Engineer: The target is a DUF1878 domain-containing protein from Bacilli, possibly just one domain of it. Its sequence is: MLRLKSEELITLLYHLSIMRKPFKKGIKKKHSKAEVKDFVATYQSILDKLEEVDQEAELHEINLENDEIELLRSFLPWYIGELEAEINEEQQQGLDILKTINHMLLIPA

The starting binder is a nanobody, numbered sequentially along the chain: QVQLVESGGGLVQPGGSLRLSCAASGINFFILYMGWYRQAPGKQRELVARSSYSGRTKYADSVKGRFTISRDNDKSTVYLQMNSLKPEDTAVYYCNINYYRIGQARLFTSWGQGTQVTVSS

Backbone model:
């Protein structure tokens, strides 16, 4: 169970939304067609779950499957590294939030 | 800071079709949800259709099968194709967006000015 404040949910949803096509492009270089299909479906399932929550709630409980958790554990450290390579103070709050979410994913349920 | 330009409303006979469009403009924002609400006289504003950035859609039960929402992310534009129009579809239709301002960790909401759709014989 991933528990996100509204700001964490929106930040994660934003970054996953803009990275959907780059993610697919990147995994096609390393994986078979069958593996790519599975990763794309897992990625989309995460997006669907994030989009289904009650946006007026202050705390959101997201029930991720094990493969969804593992995808995020692989994606976020890489993506955080990419963002850190940019010099953009406007994005620092979002970067800190992604680091917080990444830390949550390392904690056993 | 985000401006919405709506078009496509008007008067049409029952069974007719209309296509609404709404273009968003501004800087440093990302539109997560775009959609349409409507409000008839004396009624509350209700969702008609909504599209996420990834293309996930939601429709009011009363319009399913007759209305189709689509979205052009490159143009920041949402469209509502309204077919088989009925008198009960008569309302002011409002474009609505929920957007993320880059660098701020929250959703913002903006509404269009509304466009009248009248279905009458």
């Amino acid at each position: 169970m991933l528990r996100l404040k509204s700001e964490e949910l929106i930040t994660l949803l934003y970054h996953l939304s803009i990275m959907r096509k780059p993610f697919k492009k990147g995994i096609k270089k390393k994986h078979s067609k069958a593996e790519v299909k599975d990763f794309v479906a897992t990625y989309q399932s995460i997006l669907d779950k994030l989009e289904e929550v009650d946006q007026e709630a202050e705390l959101h409980e997201i029930n991720l499957e094990n493969d969804e958790i593992e995808l995020l554990r692989s994606f976020l450290p890489w993506y955080i590294g990419e963002l850190e390579a940019e010099i953009n103070e406007e994005q620092q709050q979002g970067l800190d939030i992604l680091k917080t979410i990444n830390h949550m994913l390392l904690i056993p349920a | 800071q985000v401006q919405l330009v709506e078009s496509g409303g008007g008067l049409v006979q029952p069974g007719g079709s209309l296509r609404l469009s709404c273009a968003a403009s501004g800087i440093n924002f990302f539109i997560l949800y775009m959609g349409w609400y409507r409000q008839a006289p004396g009624k509350q504003r209700e969702l008609v259709a909504r599209s996420s950035y990834s293309g996930r859609t939601k429709y009011a039960d009363s319009v399913k099968g007759r209305f189709t929402i689509s979205r052009d992310n490159d143009k920041s534009t949402v469209y509502l194709q309204m077919n088989s129009l009925k008198p009960e579809d008569t309302a002011v239709y409002y474009c609505n967006i929920n957007y993320y301002r880059i660098g701020q960790a929250r959703l913002f909401t903006s509404w269009g000015q509304g466009t009248q759709v009248t279905v009458s014989s």

Where does it sit?

Analyst: On a mostly helical surface, where the target's I10, L13, Y14 and I18 offer nonpolar contact and D48, E51 and E52 form an acidic patch. Its loops contribute Q55, E56, E90 and Q91. All structures and outcomes here are computed, not measured.

Engineer: Each trial changes the working design, the best binder so far. What about S54->L in CDR2 with L107->I in CDR3? S54 grazes the target's R20, Q44 and E51, and L107 rests on I10.

Analyst: Predicted affinity falls, and no reliable pose emerges. Leucine may suit those polar neighbors poorly, but either change could be responsible.

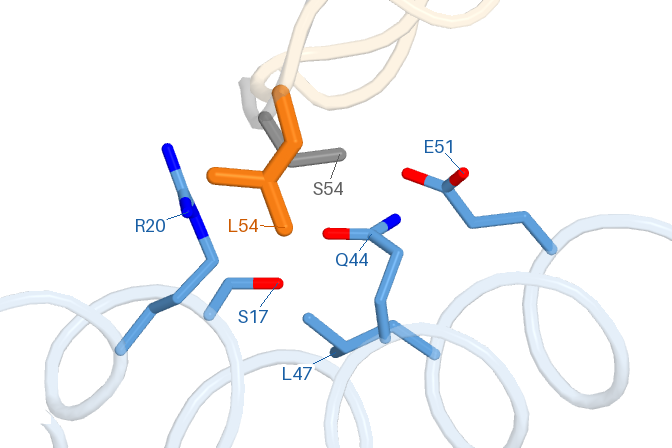
S54->L near the target's R20, Q44 and E51, with the old side chain gray, the new one orange and target residues blue. Here and below, any dashes link polar atoms that lie close in one sampled model; only those that persist from model to model count as bonds in the text.

Engineer: Take F30->W in CDR1, R56->D, Y100->R and I102->Y. F30 lies against the target's Y14, S17 and I18, R56 forms salt bridges with D48 and E52, Y100 covers I10 and Y14, and I102 skims Y14 and Q91.

Analyst: The calculation disfavors the set and cannot place it confidently. Aspartate facing acids and arginine facing a nonpolar surface are both plausible causes.

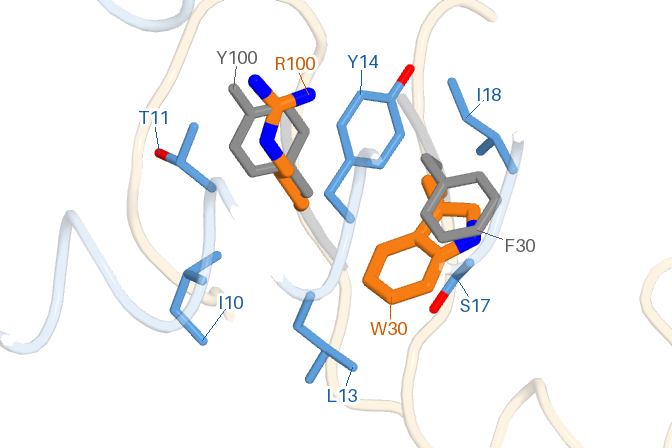
F30->W and Y100->R beside the target's I10, Y14, S17 and I18.

Engineer: And Y53->L, where the tyrosine only brushes the target's S17?

Analyst: Predicted affinity falls sharply, leaving the pose uncertain. So faint a contact does not explain so large a loss.

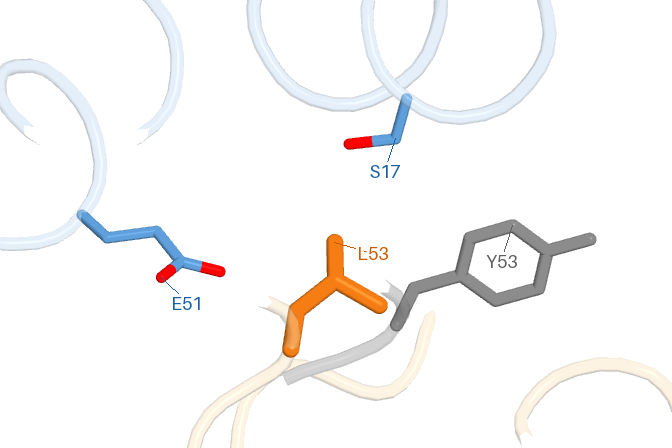
Y53->L near the target's S17 and E51.

Engineer: L32 in CDR1 nestles against the target's L13. What does L32->W do?

Analyst: It is expected to hurt, and yields no dependable pose. The indole ring may be too bulky here.

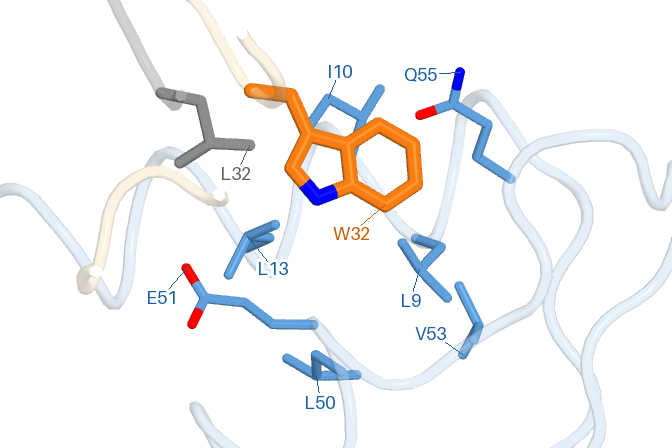
L32->W among the target's I10, L13 and E51.

Engineer: How about F30->Y with Y33->N? F30 meets the target's Y14, S17 and I18, while Y33 leans on Q55.

Analyst: Predicted affinity decreases, without a settled pose. Either the added hydroxyl at 30 or the missing ring at 33 might weaken packing.

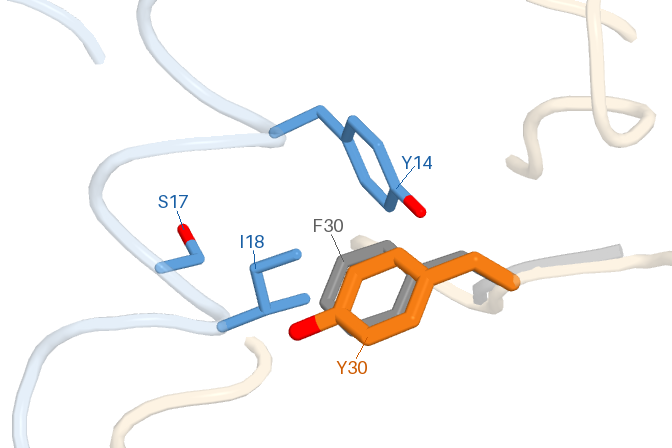
F30->Y laid onto the earlier design's pose, beside the target's Y14, S17 and I18.

Engineer: What if Y53, at the edge of the target's S17, undergoes Y53->Q?

Analyst: Predicted affinity is about unchanged, so tyrosine stays. Glutamine lightly touches S17, R20 and E51, and its amide may suit that polar setting better than leucine does.

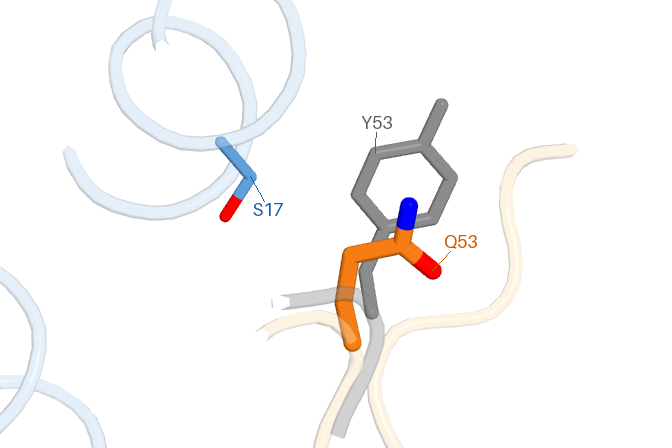
Y53->Q beside the target's S17.

Engineer: Consider Y33->F with N98->K. Y33 contacts the target's Q55, and N98 in CDR3 has no consistent partner.

Analyst: Predicted affinity rises, making this the working design. F33 packs against the target's L13 and E51, and the binder's L107 reaches Q55. K98 has no stable contact. Losing the hydroxyl may let the ring settle, or lysine may complement the acidic surface.

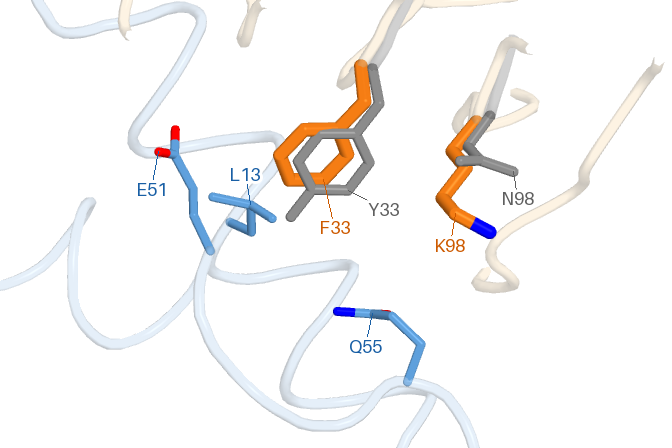
Y33->F and N98->K with the target's L13, E51 and Q55.

Engineer: R56 pairs with the target's D48 and E52. What happens with R56->L?

Analyst: The calculation is essentially indifferent, and arginine is kept. Leucine rests on E52. The salt bridges may be worth little, as is common when water competes for charged groups.

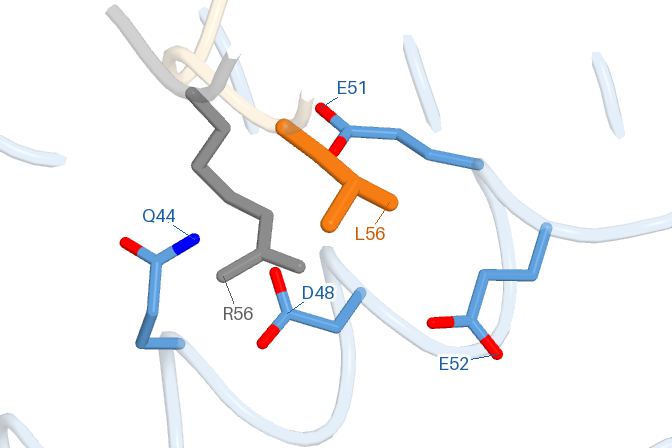
R56->L facing the target's D48, E51 and E52.

Engineer: Now L32->N, S54->P, R56->S and L107->A. L32 touches the target's L13, S54 borders R20, Q44 and E51, R56 bridges to D48 and E52, and L107 meets I10 and Q55.

Analyst: The combination is strongly disfavored by the calculation, with no credible pose. Removing both leucines probably costs nonpolar packing, and proline could distort CDR2.

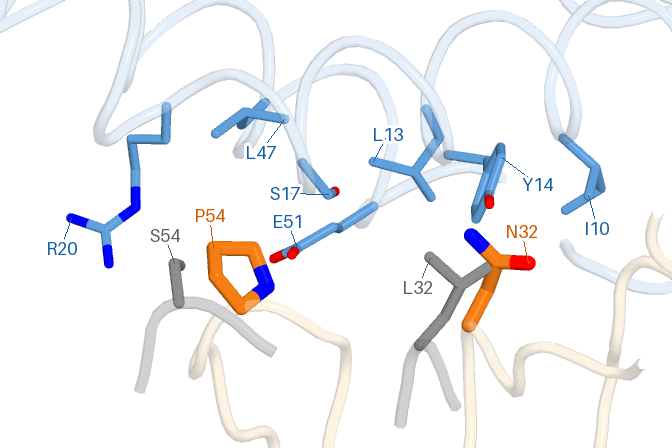
S54->P and L32->N near the target's L13, R20 and E51.

Engineer: What of Y53->T with R106->K? Y53 now presses on the target's S17, and R106 just reaches I10.

Analyst: They are expected to help, and both are carried forward. T53 has no lasting contact and K106 still only grazes I10, so the contacts leave the gain unexplained.

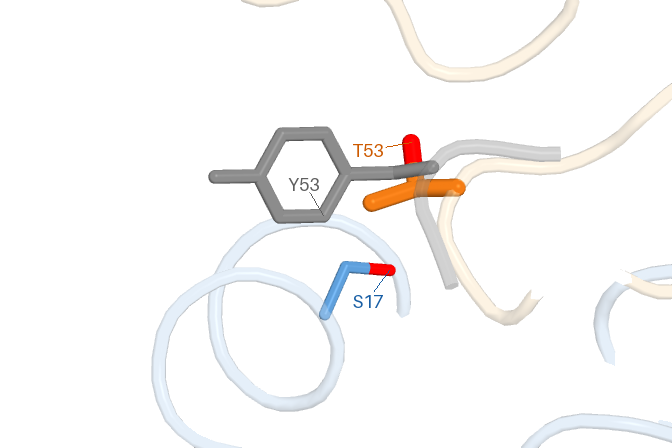
Y53->T near the target's S17.

Engineer: Then K98->N with I102->T? K98 is marginally in touch with the target's E56, and I102 with Y14, E90 and Q91.

Analyst: Predicted affinity decreases. N98 brushes Q55, while T102 keeps the same faint contacts. The cost could be lost charge near E56 or lost nonpolar surface near Y14.

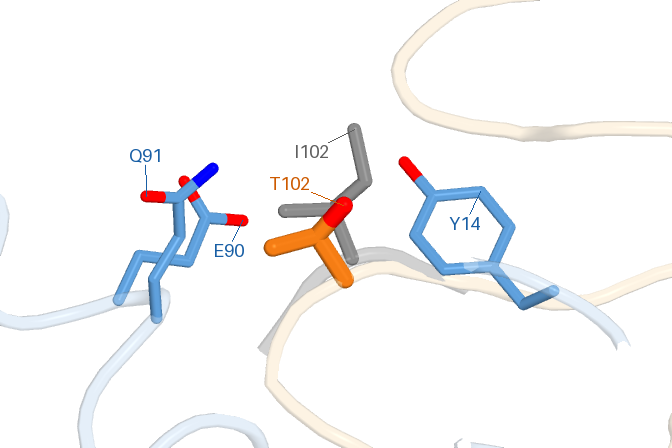
I102->T beside the target's Y14, E90 and Q91.

Engineer: S52 hydrogen-bonds to the target's E51, and L107 lies across I10, Q55 and E56. How do S52->N and L107->N fare?

Analyst: Predicted affinity falls steeply. N52 keeps the E51 bond, and N107 touches I10 and bonds to Q55. However, the binder's S54, R56 and A105 lose polar links to E51, E52 and Q93, respectively, suggesting that the fit shifts.

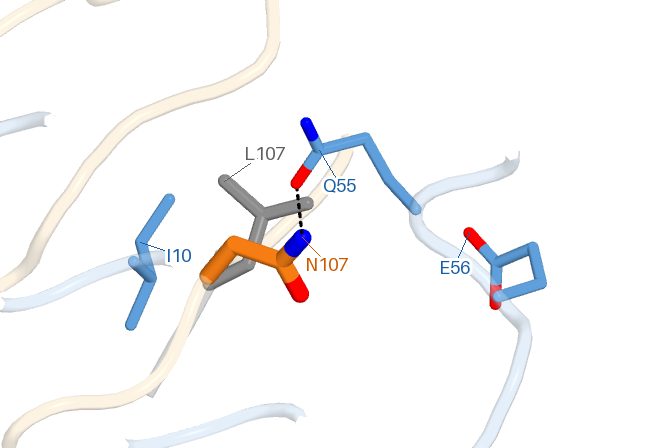
L107->N with the target's I10, Q55 and E56.

Engineer: What about L32->N alone, at the contact with the target's L13?

Analyst: It is expected to hurt badly, and the pose becomes unreliable. With tryptophan also disfavored, this spot seems to need a medium-sized nonpolar side chain.

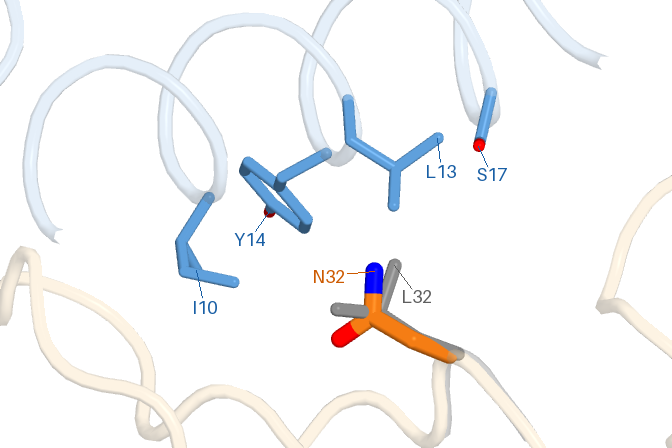
L32->N near the target's I10 and L13.

Engineer: G103 in CDR3 barely reaches the target's E90 and Q93. What does G103->S bring?

Analyst: Predicted affinity increases, and serine joins the working design. It packs against E90. The binder's L32 gains the target's I10, and Y100 packs on and hydrogen-bonds to T11, although A105 loses its backbone bond to Q93. Serine, less flexible than glycine, may steady the loop.

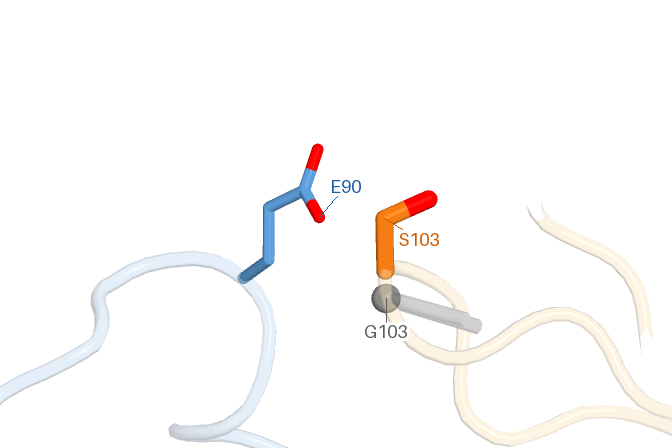
G103->S beside the target's E90.

Engineer: How about K106->R with L107->H? K106 skims the target's I10, and L107 sits on I10 and Q55.

Analyst: The calculation heavily disfavors them. R106 meets E7, and H107 keeps I10 and makes a backbone hydrogen bond to E7. The binder's S54 and T109 lose bonds to Q44 and E56. Histidine may replace leucine's nonpolar packing poorly, though its effect is not isolated.

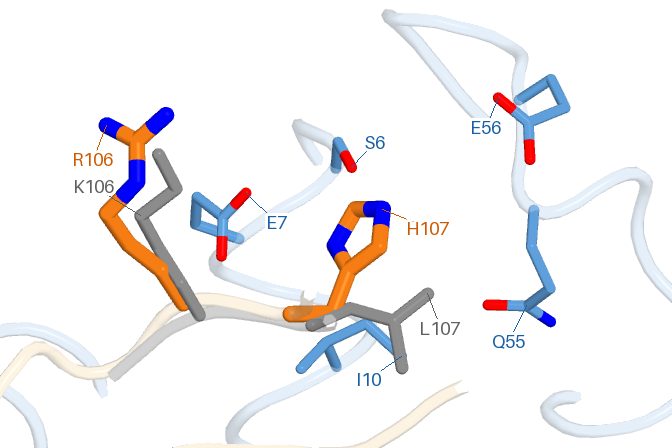
L107->H and K106->R near the target's E7, I10 and Q55.

Engineer: Take F29->I, I31->P, T53->Y and R101->E. None of the old residues holds a steady contact with the target.

Analyst: The set is favored by the calculation and becomes the working design. Only the restored Y53 makes a steady contact, with the target's S17. The binder's N28 gains a hydrogen bond to E90, while I102 stops packing there. Proline might preorganize CDR1, but no single change can take the credit.

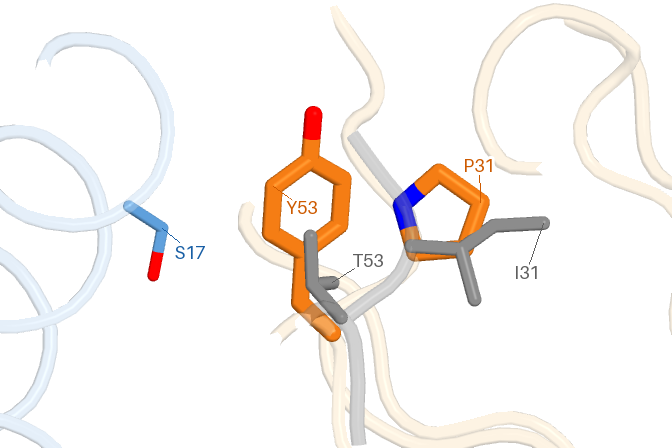
T53->Y and I31->P with the target's S17.

Engineer: And R56->I? The arginine lies along the target's D48 and E51, with salt bridges to D48 and E52.

Analyst: Predicted affinity hardly moves, so R56 remains. Isoleucine packs against D48. As with leucine, the positive charge appears dispensable.

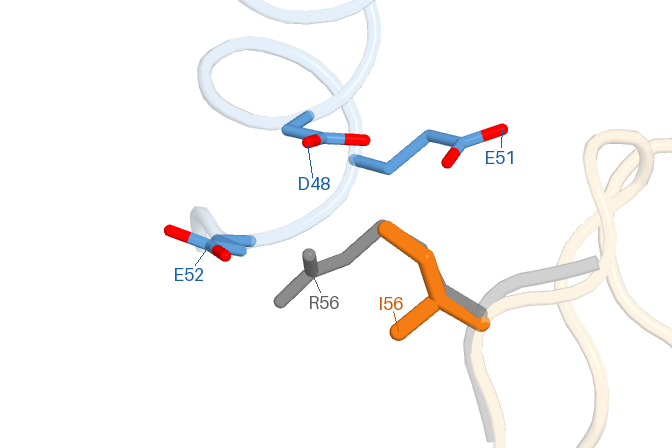
R56->I facing the target's D48, E51 and E52.

Engineer: In CDR3, consider Y100->N, Q104->I, A105->V and L107->Y. Y100 covers the target's I10, T11 and Y14, Q104 grazes Q93, A105 rests on it, and L107 touches I10 and Q55.

Analyst: Predicted affinity decreases greatly, and no trustworthy pose results. Losing the broad Y100 ring is a likely contributor, and larger residues at 105 and 107 may crowd the interface.

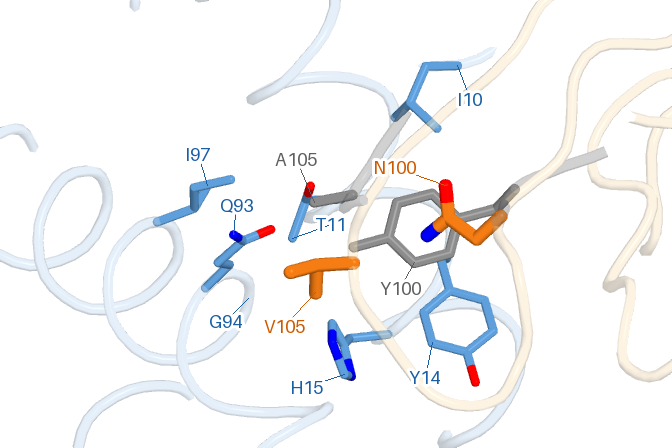
A105->V and Y100->N near the target's I10, T11, Y14 and Q93.

Engineer: What about F33->L, R56->I, K98->R and L107->V? F33 contacts the target's L13, E51 and Q55, R56 pairs with D48 and E52, K98 pairs with E56, and L107 meets I10 and Q55.

Analyst: They are expected to hurt considerably. R98 keeps the E56 salt bridge and bonds to the Q55 backbone, but L33 only brushes Q55, V107 retains just I10, and I56 barely reaches the acids. Since R56->I alone is neutral, reduced packing at 33 and 107 is a plausible cause.

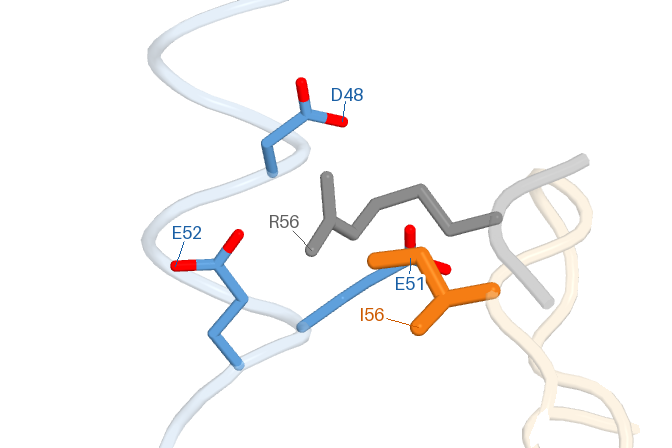
R56->I near the target's D48, E51 and E52.

Engineer: Which design comes out best overall?

Analyst: The one carrying F29->I, I31->P, Y33->F, N98->K, R101->E, G103->S and R106->K. Its predicted affinity is far above the start's, and its modelled interface is confident: QVQLVESGGGLVQPGGSLRLSCAASGINIFPLFMGWYRQAPGKQRELVARSSYSGRTKYADSVKGRFTISRDNDKSTVYLQMNSLKPEDTAVYYCNIKYYEISQAKLFTSWGQGTQVTVSS

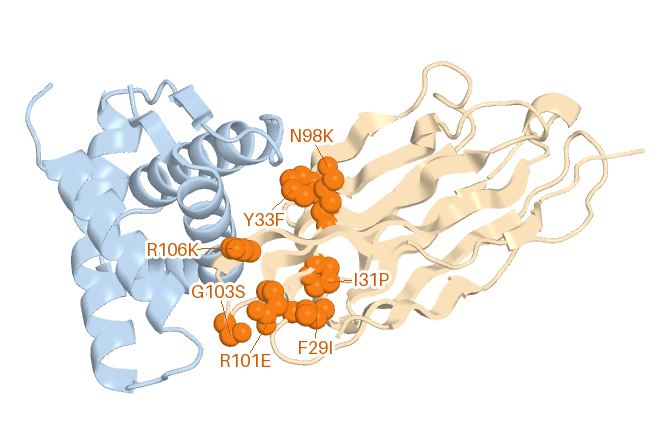
The final complex, with the target pale blue, the binder pale orange and side chains that differ from the start as orange spheres.

Engineer: So what does this target want from a binder?

Analyst: The predictions favor nonpolar packing over the target's I10, L13 and Y14, supplied by the binder's aromatic F30, F33 and Y100 and leucines at 32 and 107. Evidence is most direct for L32, since the others change only in combinations. Around that core, the favored design has small hydroxyl groups at 52 and 54 for the target's E51, lysine at 98 for E56, and serine at 103 against E90. Position 56 tolerates arginine, leucine or isoleucine. The calculations argue against tryptophan or asparagine at 32, leucine at 53, and trading core packing for extra hydrogen bonds.